The target was a pyridoxamine 5'-phosphate oxidase family protein from Microbacterium, possibly a single domain of it.

Target sequence: MSDRDATAADESARVQPQVERLQTDECWRLLQDAPMARIALVDEDGDPEIYPVNIQIHDGTILIRSAEDAKVRMLRAHPRVALMADGGTLRVRWSVIVHAAAEITDDDPALHPPASDGAVSWHPGEKPRLIRLTADSVTGRRFLITAGARP

The starting design was a 75-residue minibinder: MSEEELKELIEKAKKALEKYKDKVKEGEVIKVKIKVNGKTYNAYIYAMDGEPRVVVFPPDMHIEIDEDGEVEIYR

Here is the predicted structure of the unmutated complex.
Amino acid sequence: MSDRDATAADESARVQPQVERLQTDECWRLLQDAPMARIALVDEDGDPEIYPVNIQIHDGTILIRSAEDAKVRMLRAHPRVALMADGGTLRVRWSVIVHAAAEITDDDPALHPPASDGAVSWHPGEKPRLIRLTADSVTGRRFLITAGARP
Amino acid sequence: MSEEELKELIEKAKKALEKYKDKVKEGEVIKVKIKVNGKTYNAYIYAMDGEPRVVVFPPDMHIEIDEDGEVEIYR
Repeated sequence: MSDRDATAADESARVQPQVERLQTDECWRLLQDAPMARIALVDEDGDPEIYPVNIQIHDGTILIRSAEDAKVRMLRAHPRVALMADGGTLRVRWSVIVHAAAEITDDDPALHPPASDGAVSWHPGEKPRLIRLTADSVTGRRFLITAGARP
Repeated sequence: MSEEELKELIEKAKKALEKYKDKVKEGEVIKVKIKVNGKTYNAYIYAMDGEPRVVVFPPDMHIEIDEDGEVEIYR
């Protein structure tokens, strides 16, 4: 059918700067070392919103501590998110995107050092939440910084 | 990967860099296939600020080699 299109790969070829897909285990390792990510979600009108979040990796899930705020309310109404982190060197960059289901619970002190001041922990107005993301997909890419990019 | 395989990968990447360093233009990436111990790796040759270099991505790391042969390994 397309025998002329099934040519064996050349010893060399010109390619675009996005050069490699990351293996899944490497994506998770990179997320473990990334203290900040961006979470994408939708509001009640279906409009996209993006928030910076600090993440932890725990037993194959992504944990985000949060106050009871707009993003938590949005996630209760629509518990689907994309999460993105990136990093790398000046010459070789990576990005990881996670699609996930979100669950909201009360914060679990066993996942954090307890507060050293017990009086603060009894403050009646504080209701911290835990966002737990269970990934449906994890996709990673590498990019080369080529001519015209800053060093 | 074994120490011997890593050394061979680096040497073949350096050879690919020497072969293509004068052919790569700014904004281009040249992909070269390298075989080491029956496994195929992609070596990517490009120029940054007029300086050609090669990168390869063996499992769990990437290796950057500049025109002077300086090798950096990142995990």

The site combined an extended stretch near the target's N-terminus (E11 to E20) with a patch around T89, R91, V92, R142 and L144. The binder's first strand paired with the backbone of target E11, A13 and V15, while its other strands covered the patch. All structures and changes in binding were predicted, and none was measured. Mutations were made in the binder, and each variant was compared with the reference, the best design up to that point.

## Y44L + Y74F

Y44, on the binder's second strand, lay against target V15, V19, E20 and L144, hydrogen bonding to E20 and the V19 backbone. Y74, on the last strand, touched target T89 and hydrogen bonded to R91. For Y44L + Y74F, predicted binding was much lower. No reliable pose emerged. Both mutations removed a hydroxyl, so lost hydrogen bonds may have contributed.

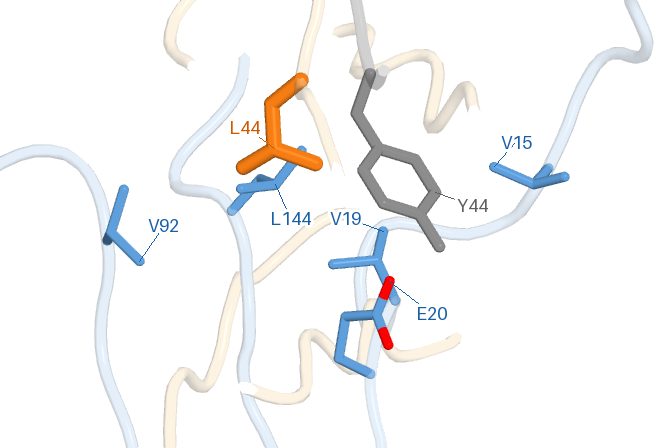
Y44L overlaid on the reference pose near target V15, V19, E20 and L144, with the old side chain gray, the new one orange and target residues blue. Throughout, dashed lines are the polar contacts of just the one model drawn; only those that persist from model to model count as bonds in the text.

## K31F + D60W

K31, on the first strand, paired with the backbone of target A13 and touched V15. Loop residue D60 formed a salt bridge with target R29. The prediction for K31F + D60W was reduced binding. The binder's placement was uncertain, leaving it unclear whether either bulky ring was a poor fit.

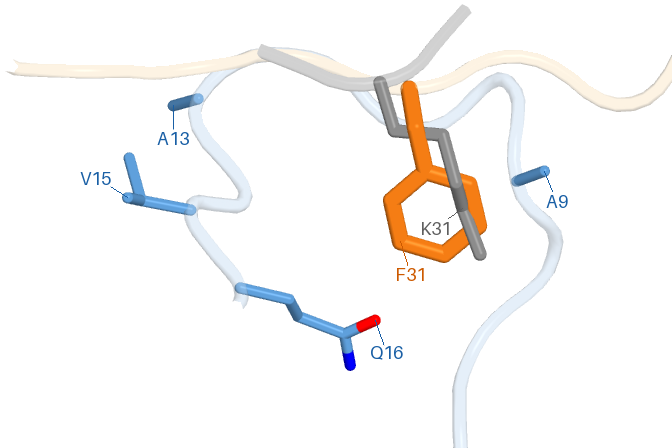
K31F beside target A13, V15 and Q16.

## K19E + A47G

K19, in the binder's helix, had no lasting contact with the target, and A47, on the second strand, only grazed target T146 and A147. With K19E + A47G, predicted binding held about level. Neither new residue made steady contact, and binder E72 lost its salt bridge to target R91. Both positions were probably too peripheral to matter much. The starting design remained the reference.

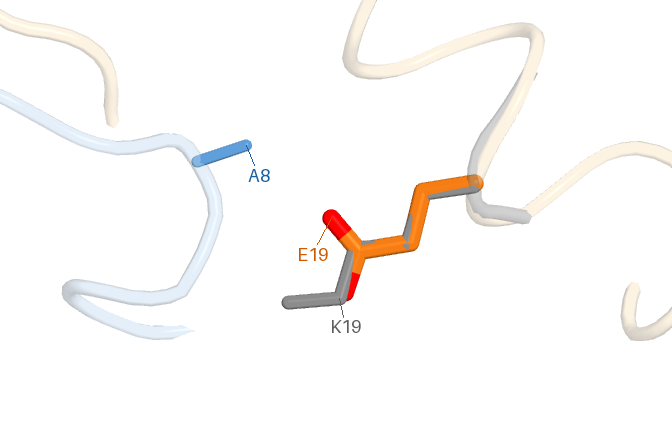
K19E near target A8, with the reference binder overlaid on the variant's pose.

## G27N + I30W

Loop residue G27 brushed target T146, and I30, on the first strand, rested against target R14. Judged against the reference, the modelled hold of G27N + I30W was looser. No dependable pose was found. Tryptophan may have crowded the paired strands, or the loop may have needed glycine's flexibility.

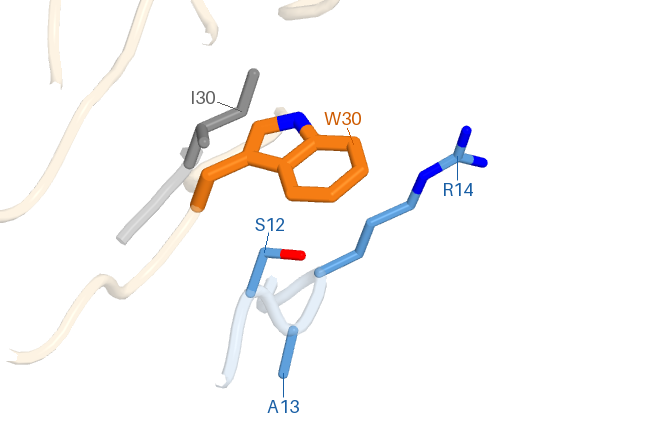
I30W beside target S12, A13 and R14.

## I30V + E64H

I30 touched target R14. E64, on the fourth strand, hydrogen bonded to target T89, lay against R91 and V92, and formed a salt bridge with R91. For I30V + E64H, computed binding fell sharply. The complex could not be placed with confidence. Removing an acid beside arginine was a plausible cost, though valine also offered less packing surface.

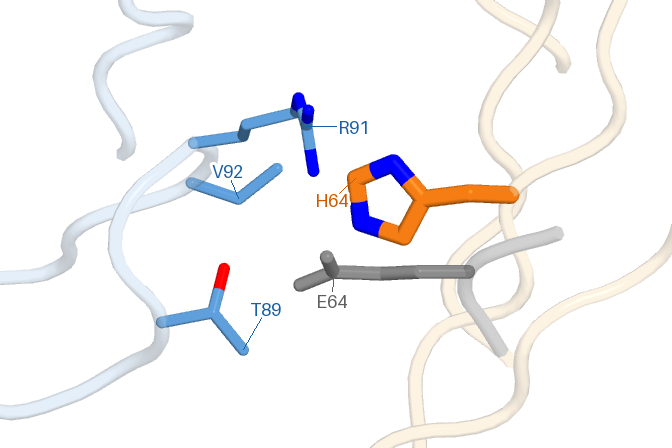
E64H among target T89, R91 and V92.

## Y44N + D49S + F57L + Y74F

Y44 spanned target V15, V19, E20 and L144, and loop residue D49 grazed target A149. F57, on the third strand, covered target V19, E20, V92 and R142, while Y74 met T89 and R91. The predicted call on these mutations was weaker binding. The pose was unresolved. Shrinking the neighboring rings at 44 and 57 together may have left the center underpacked.

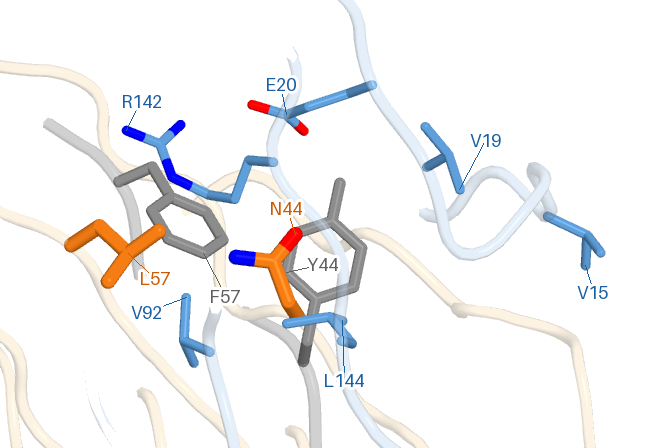
F57L and Y44N with target V15, V19, E20, V92, R142 and L144.

## Y20W + Y44H

Y20, in the helix, touched and hydrogen bonded to target S12, while Y44 bonded to target E20 and the V19 backbone. With Y20W + Y44H, modelled binding worsened. There was no trustworthy pose. Both replacements were aromatic, but probably could not put a polar group where the tyrosine hydroxyl had been.

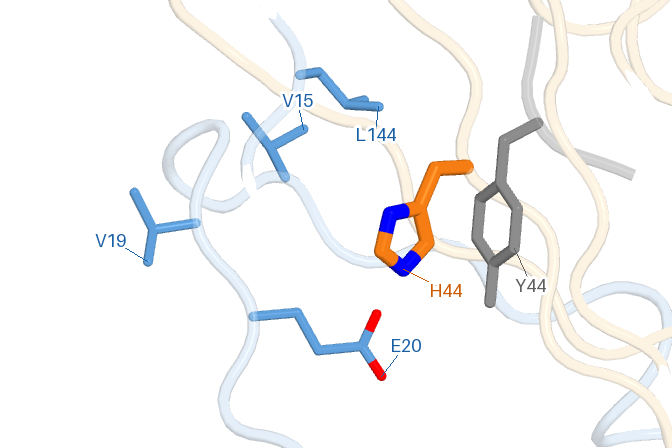
Y44H beside target V15, V19, E20 and L144.

## V29S + N42R + Y44T + H62Y

V29 paired with the backbone of target V15 and, like Y44, touched V15 and L144. N42, on the second strand, skimmed target E20, and H62, on the fourth, rested on target V92. Against the reference, this variant's predicted hold was far looser. No clear binding mode remained. Small polar residues at 29 and 44 likely covered the target's hydrophobic side chains poorly, although no single mutation could be blamed.

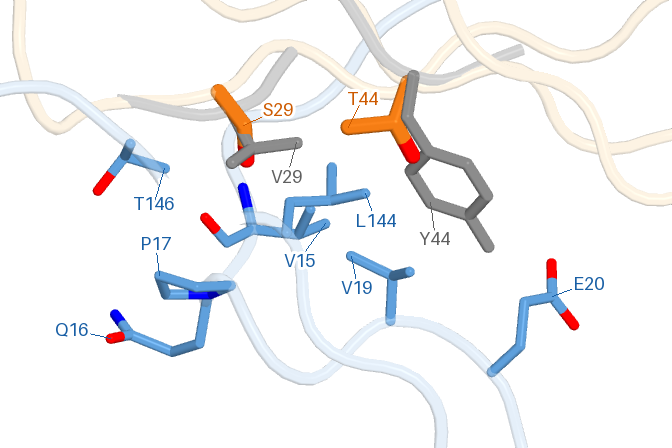
V29S and Y44T overlaid on the reference pose near target V15, V19, E20 and L144.

## M48E + D60G

M48, on the second strand, lay against target R91, and D60 paired with target R29. For M48E + D60G, predicted binding was lower. The pose was uncertain. An acid near R91 looked complementary, but any benefit may have been outweighed by the cost of burying it or by glycine leaving R29 without a partner.

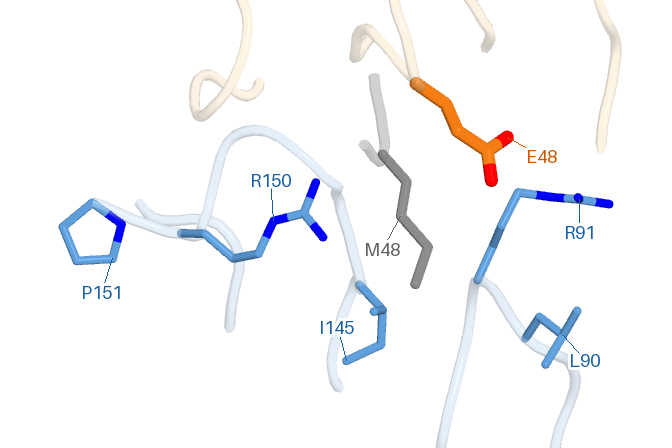
M48E near target L90, R91 and R150.

## E28Y + F57Y

Loop residue E28 formed a salt bridge with target R14, and F57 sat among target V19, E20, V92 and R142. The computed result for E28Y + F57Y was reduced binding. No convincing pose was obtained. The lost charge pair could have been responsible, as could a hydroxyl added in a packed spot.

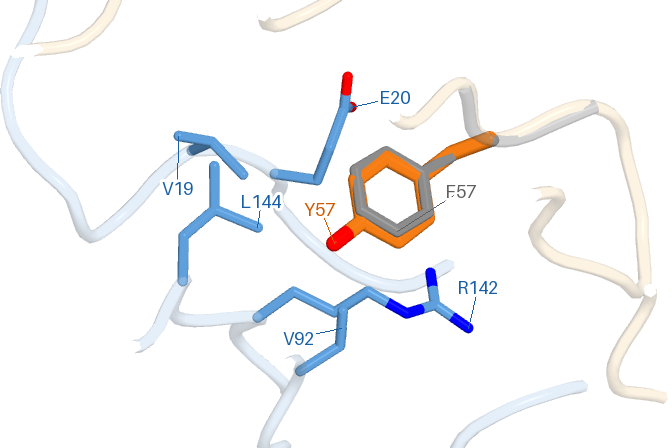
F57Y overlaid on the reference pose among target V19, E20, V92 and R142.

## Y46F + M48A

Y46, on the second strand, lay against target L144 and T146, with nearby M48 against target R91. With Y46F + M48A, predicted binding improved greatly. F46 kept the tyrosine's contacts and also reached R91, which A48 still touched. Dropping the hydroxyl and trimming the methionine may have let the ring settle against the arginine, but the mutations were not tested separately. This variant became the reference.

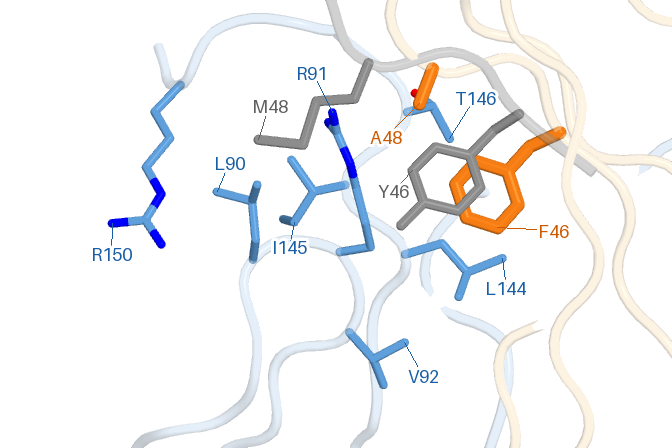
Y46F and M48A beside target R91, L144 and T146.

## E28F + D49S

In the new reference, E28 touched target R14 and formed a salt bridge with it, and D49 formed one with target R91. Judged against that design, the modelled hold of E28F + D49S was much looser. The binder shifted: F28 met target V15, and S49 hydrogen bonded to the backbone of target T146 and G148. Binder Y20 lost its packing on S12, and binder K23 and V29 lost backbone hydrogen bonds to R14 and V15. The acids had probably helped hold the binder in register.

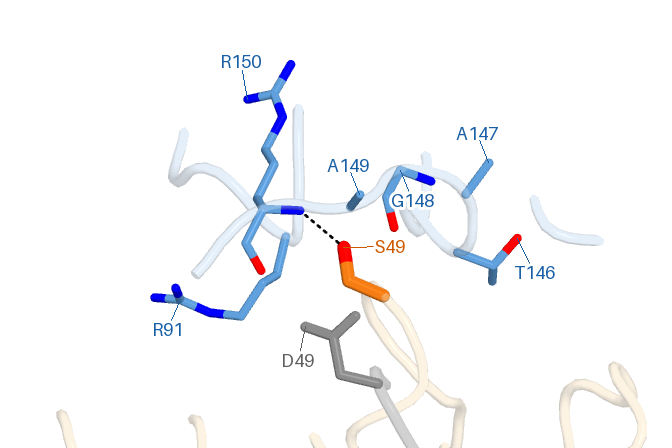
D49S near target R91, T146 and G148.

## F46L + E64D

F46 covered target R91, L144 and T146, while E64 hydrogen bonded to target T89 and touched V92. For F46L + E64D, predicted binding was far lower. L46 retained only T146, and D64 merely grazed R91. Binder F57 moved from target V19 toward L144, and Y44 lost its bond to the V19 backbone. Each mutation preserved the general chemistry, so reduced reach was the likely problem.

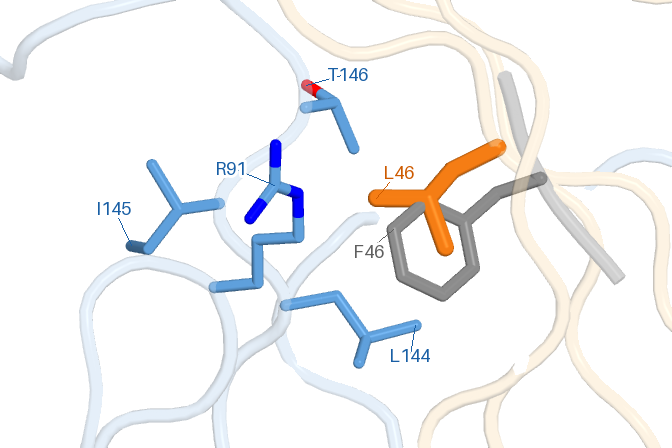
F46L beside target R91, L144 and T146.

## Y20H + K25L

Y20 rested on target A9 and S12 and hydrogen bonded to S12. Loop residue K25 had no regular partner on the target. The prediction for Y20H + K25L was a large drop in binding. The pose could not be established. Histidine may have been too short to reach S12, while the contacts offered no explanation involving K25L.

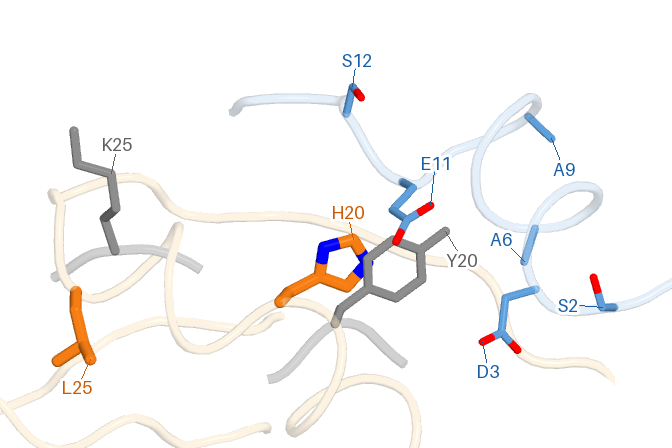
Y20H and K25L with target A9, E11 and S12.

## Y20H + V29A + F46L + F57L

Y20 met target A9 and S12, V29 met V15 and L144, F46 met R91, L144 and T146, and F57 met V19, E20, V92 and R142. With all four mutated, computed binding worsened greatly. No reliable placement was found. Every replacement was smaller, which probably thinned the packing across the interface.

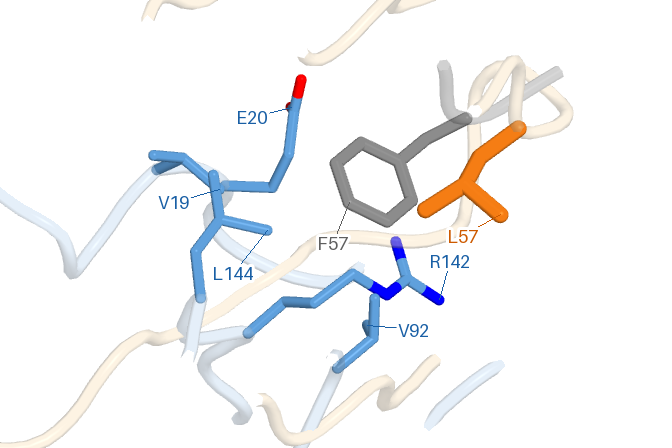
F57L overlaid on the reference pose among target V19, E20, V92 and R142.

## V29I + R53E + F57M + D60M

V29 touched target V15 and L144, and R53, on the third strand, pressed against the like-charged target R91. F57 covered target V19, E20, V92 and R142, and D60 paired with target R29. Compared with the reference, this variant's predicted hold was firmer.

I29 kept the strand pairing and extended to target T146, and E53 formed salt bridges with target R91 and R150. M57 gave up V19 but made a backbone hydrogen bond to R142. M60 lay against target E26 and R29, with backbone hydrogen bonds to both. Binder Y44 traded V15 and V19 for Q18. Turning repulsion into attraction at 53 was an appealing explanation, but added packing could also have helped. All four mutations were carried forward.

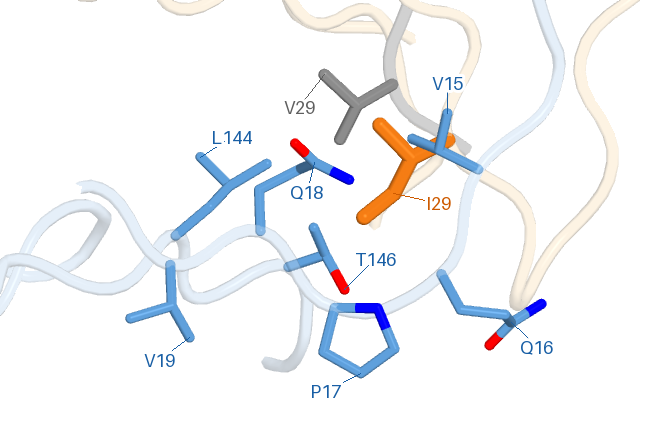
V29I beside target V15, L144 and T146.

## P58A + P59Y

P58, ending the third strand, made a backbone hydrogen bond to target R142, and loop residue P59 only brushed target E26 and R142. For P58A + P59Y, predicted binding was higher. A58 kept the backbone bond, while Y59 lay against target Q23, D25 and E26 and hydrogen bonded to D25. Binder N42 gained a hydrogen bond to target E20, though M57 and M60 lost backbone bonds to R142 and R29. The tyrosine probably extended the interface along the target's helix, perhaps helped by a loop freed of its prolines. Both mutations were kept.

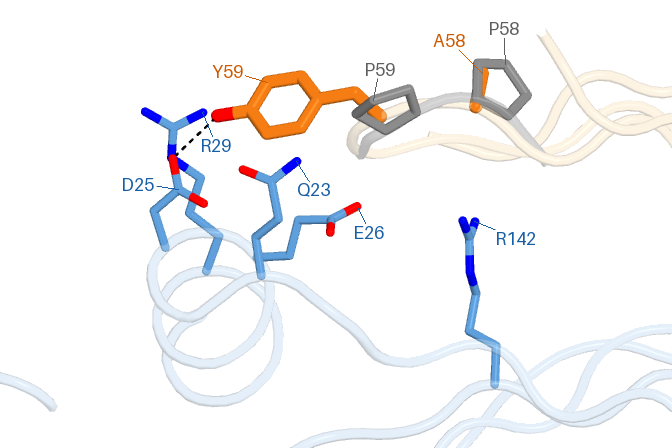
P59Y and P58A with target Q23, D25, E26, R29 and R142.

## Final design

The best design carried V29I + Y46F + M48A + R53E + F57M + P58A + P59Y + D60M. It was predicted to bind far better than the start, with a confidently modelled interface.

Final sequence: MSEEELKELIEKAKKALEKYKDKVKEGEIIKVKIKVNGKTYNAYIFAADGEPEVVVMAYMMHIEIDEDGEVEIYR

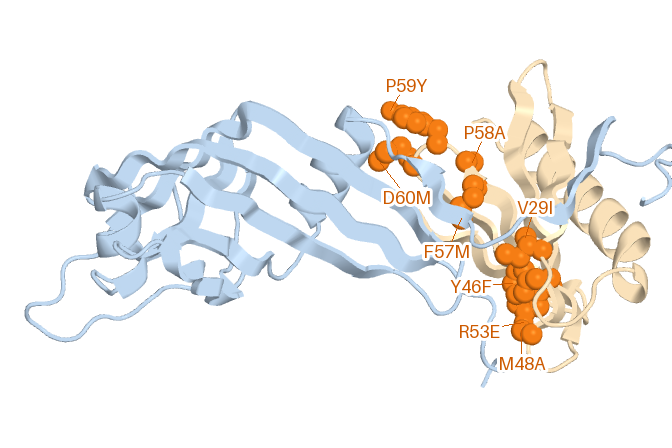
The final complex, with the target pale blue, the binder pale orange and side chains that differ from the start as orange spheres.

## What the target wanted

The predictions favored backbone pairing from binder positions 29, 31 and 33 to target V15, A13 and E11, flanked by binder Y20 at target S12 and an acid at 28 facing R14. In the center, they favored substantial hydrophobic side chains over target V15, V92 and L144: isoleucine at 29, tyrosine at 44, phenylalanine at 46 beside a small residue at 48, and methionine or phenylalanine at 57. Every variant that replaced Y44 had weaker predicted binding, though each carried other mutations too.

Around target R91 and R150, the predictions favored glutamates at binder positions 53 and 64, with D49 retained nearby. Along target Q23 to R29, they favored tyrosine at 59 and methionine at 60, following alanine at 58. The changes to avoid, all inferred from combined mutations, were shrinking the central side chains, shortening E64, replacing Y20 or E28, and leaving a positive charge against target R91.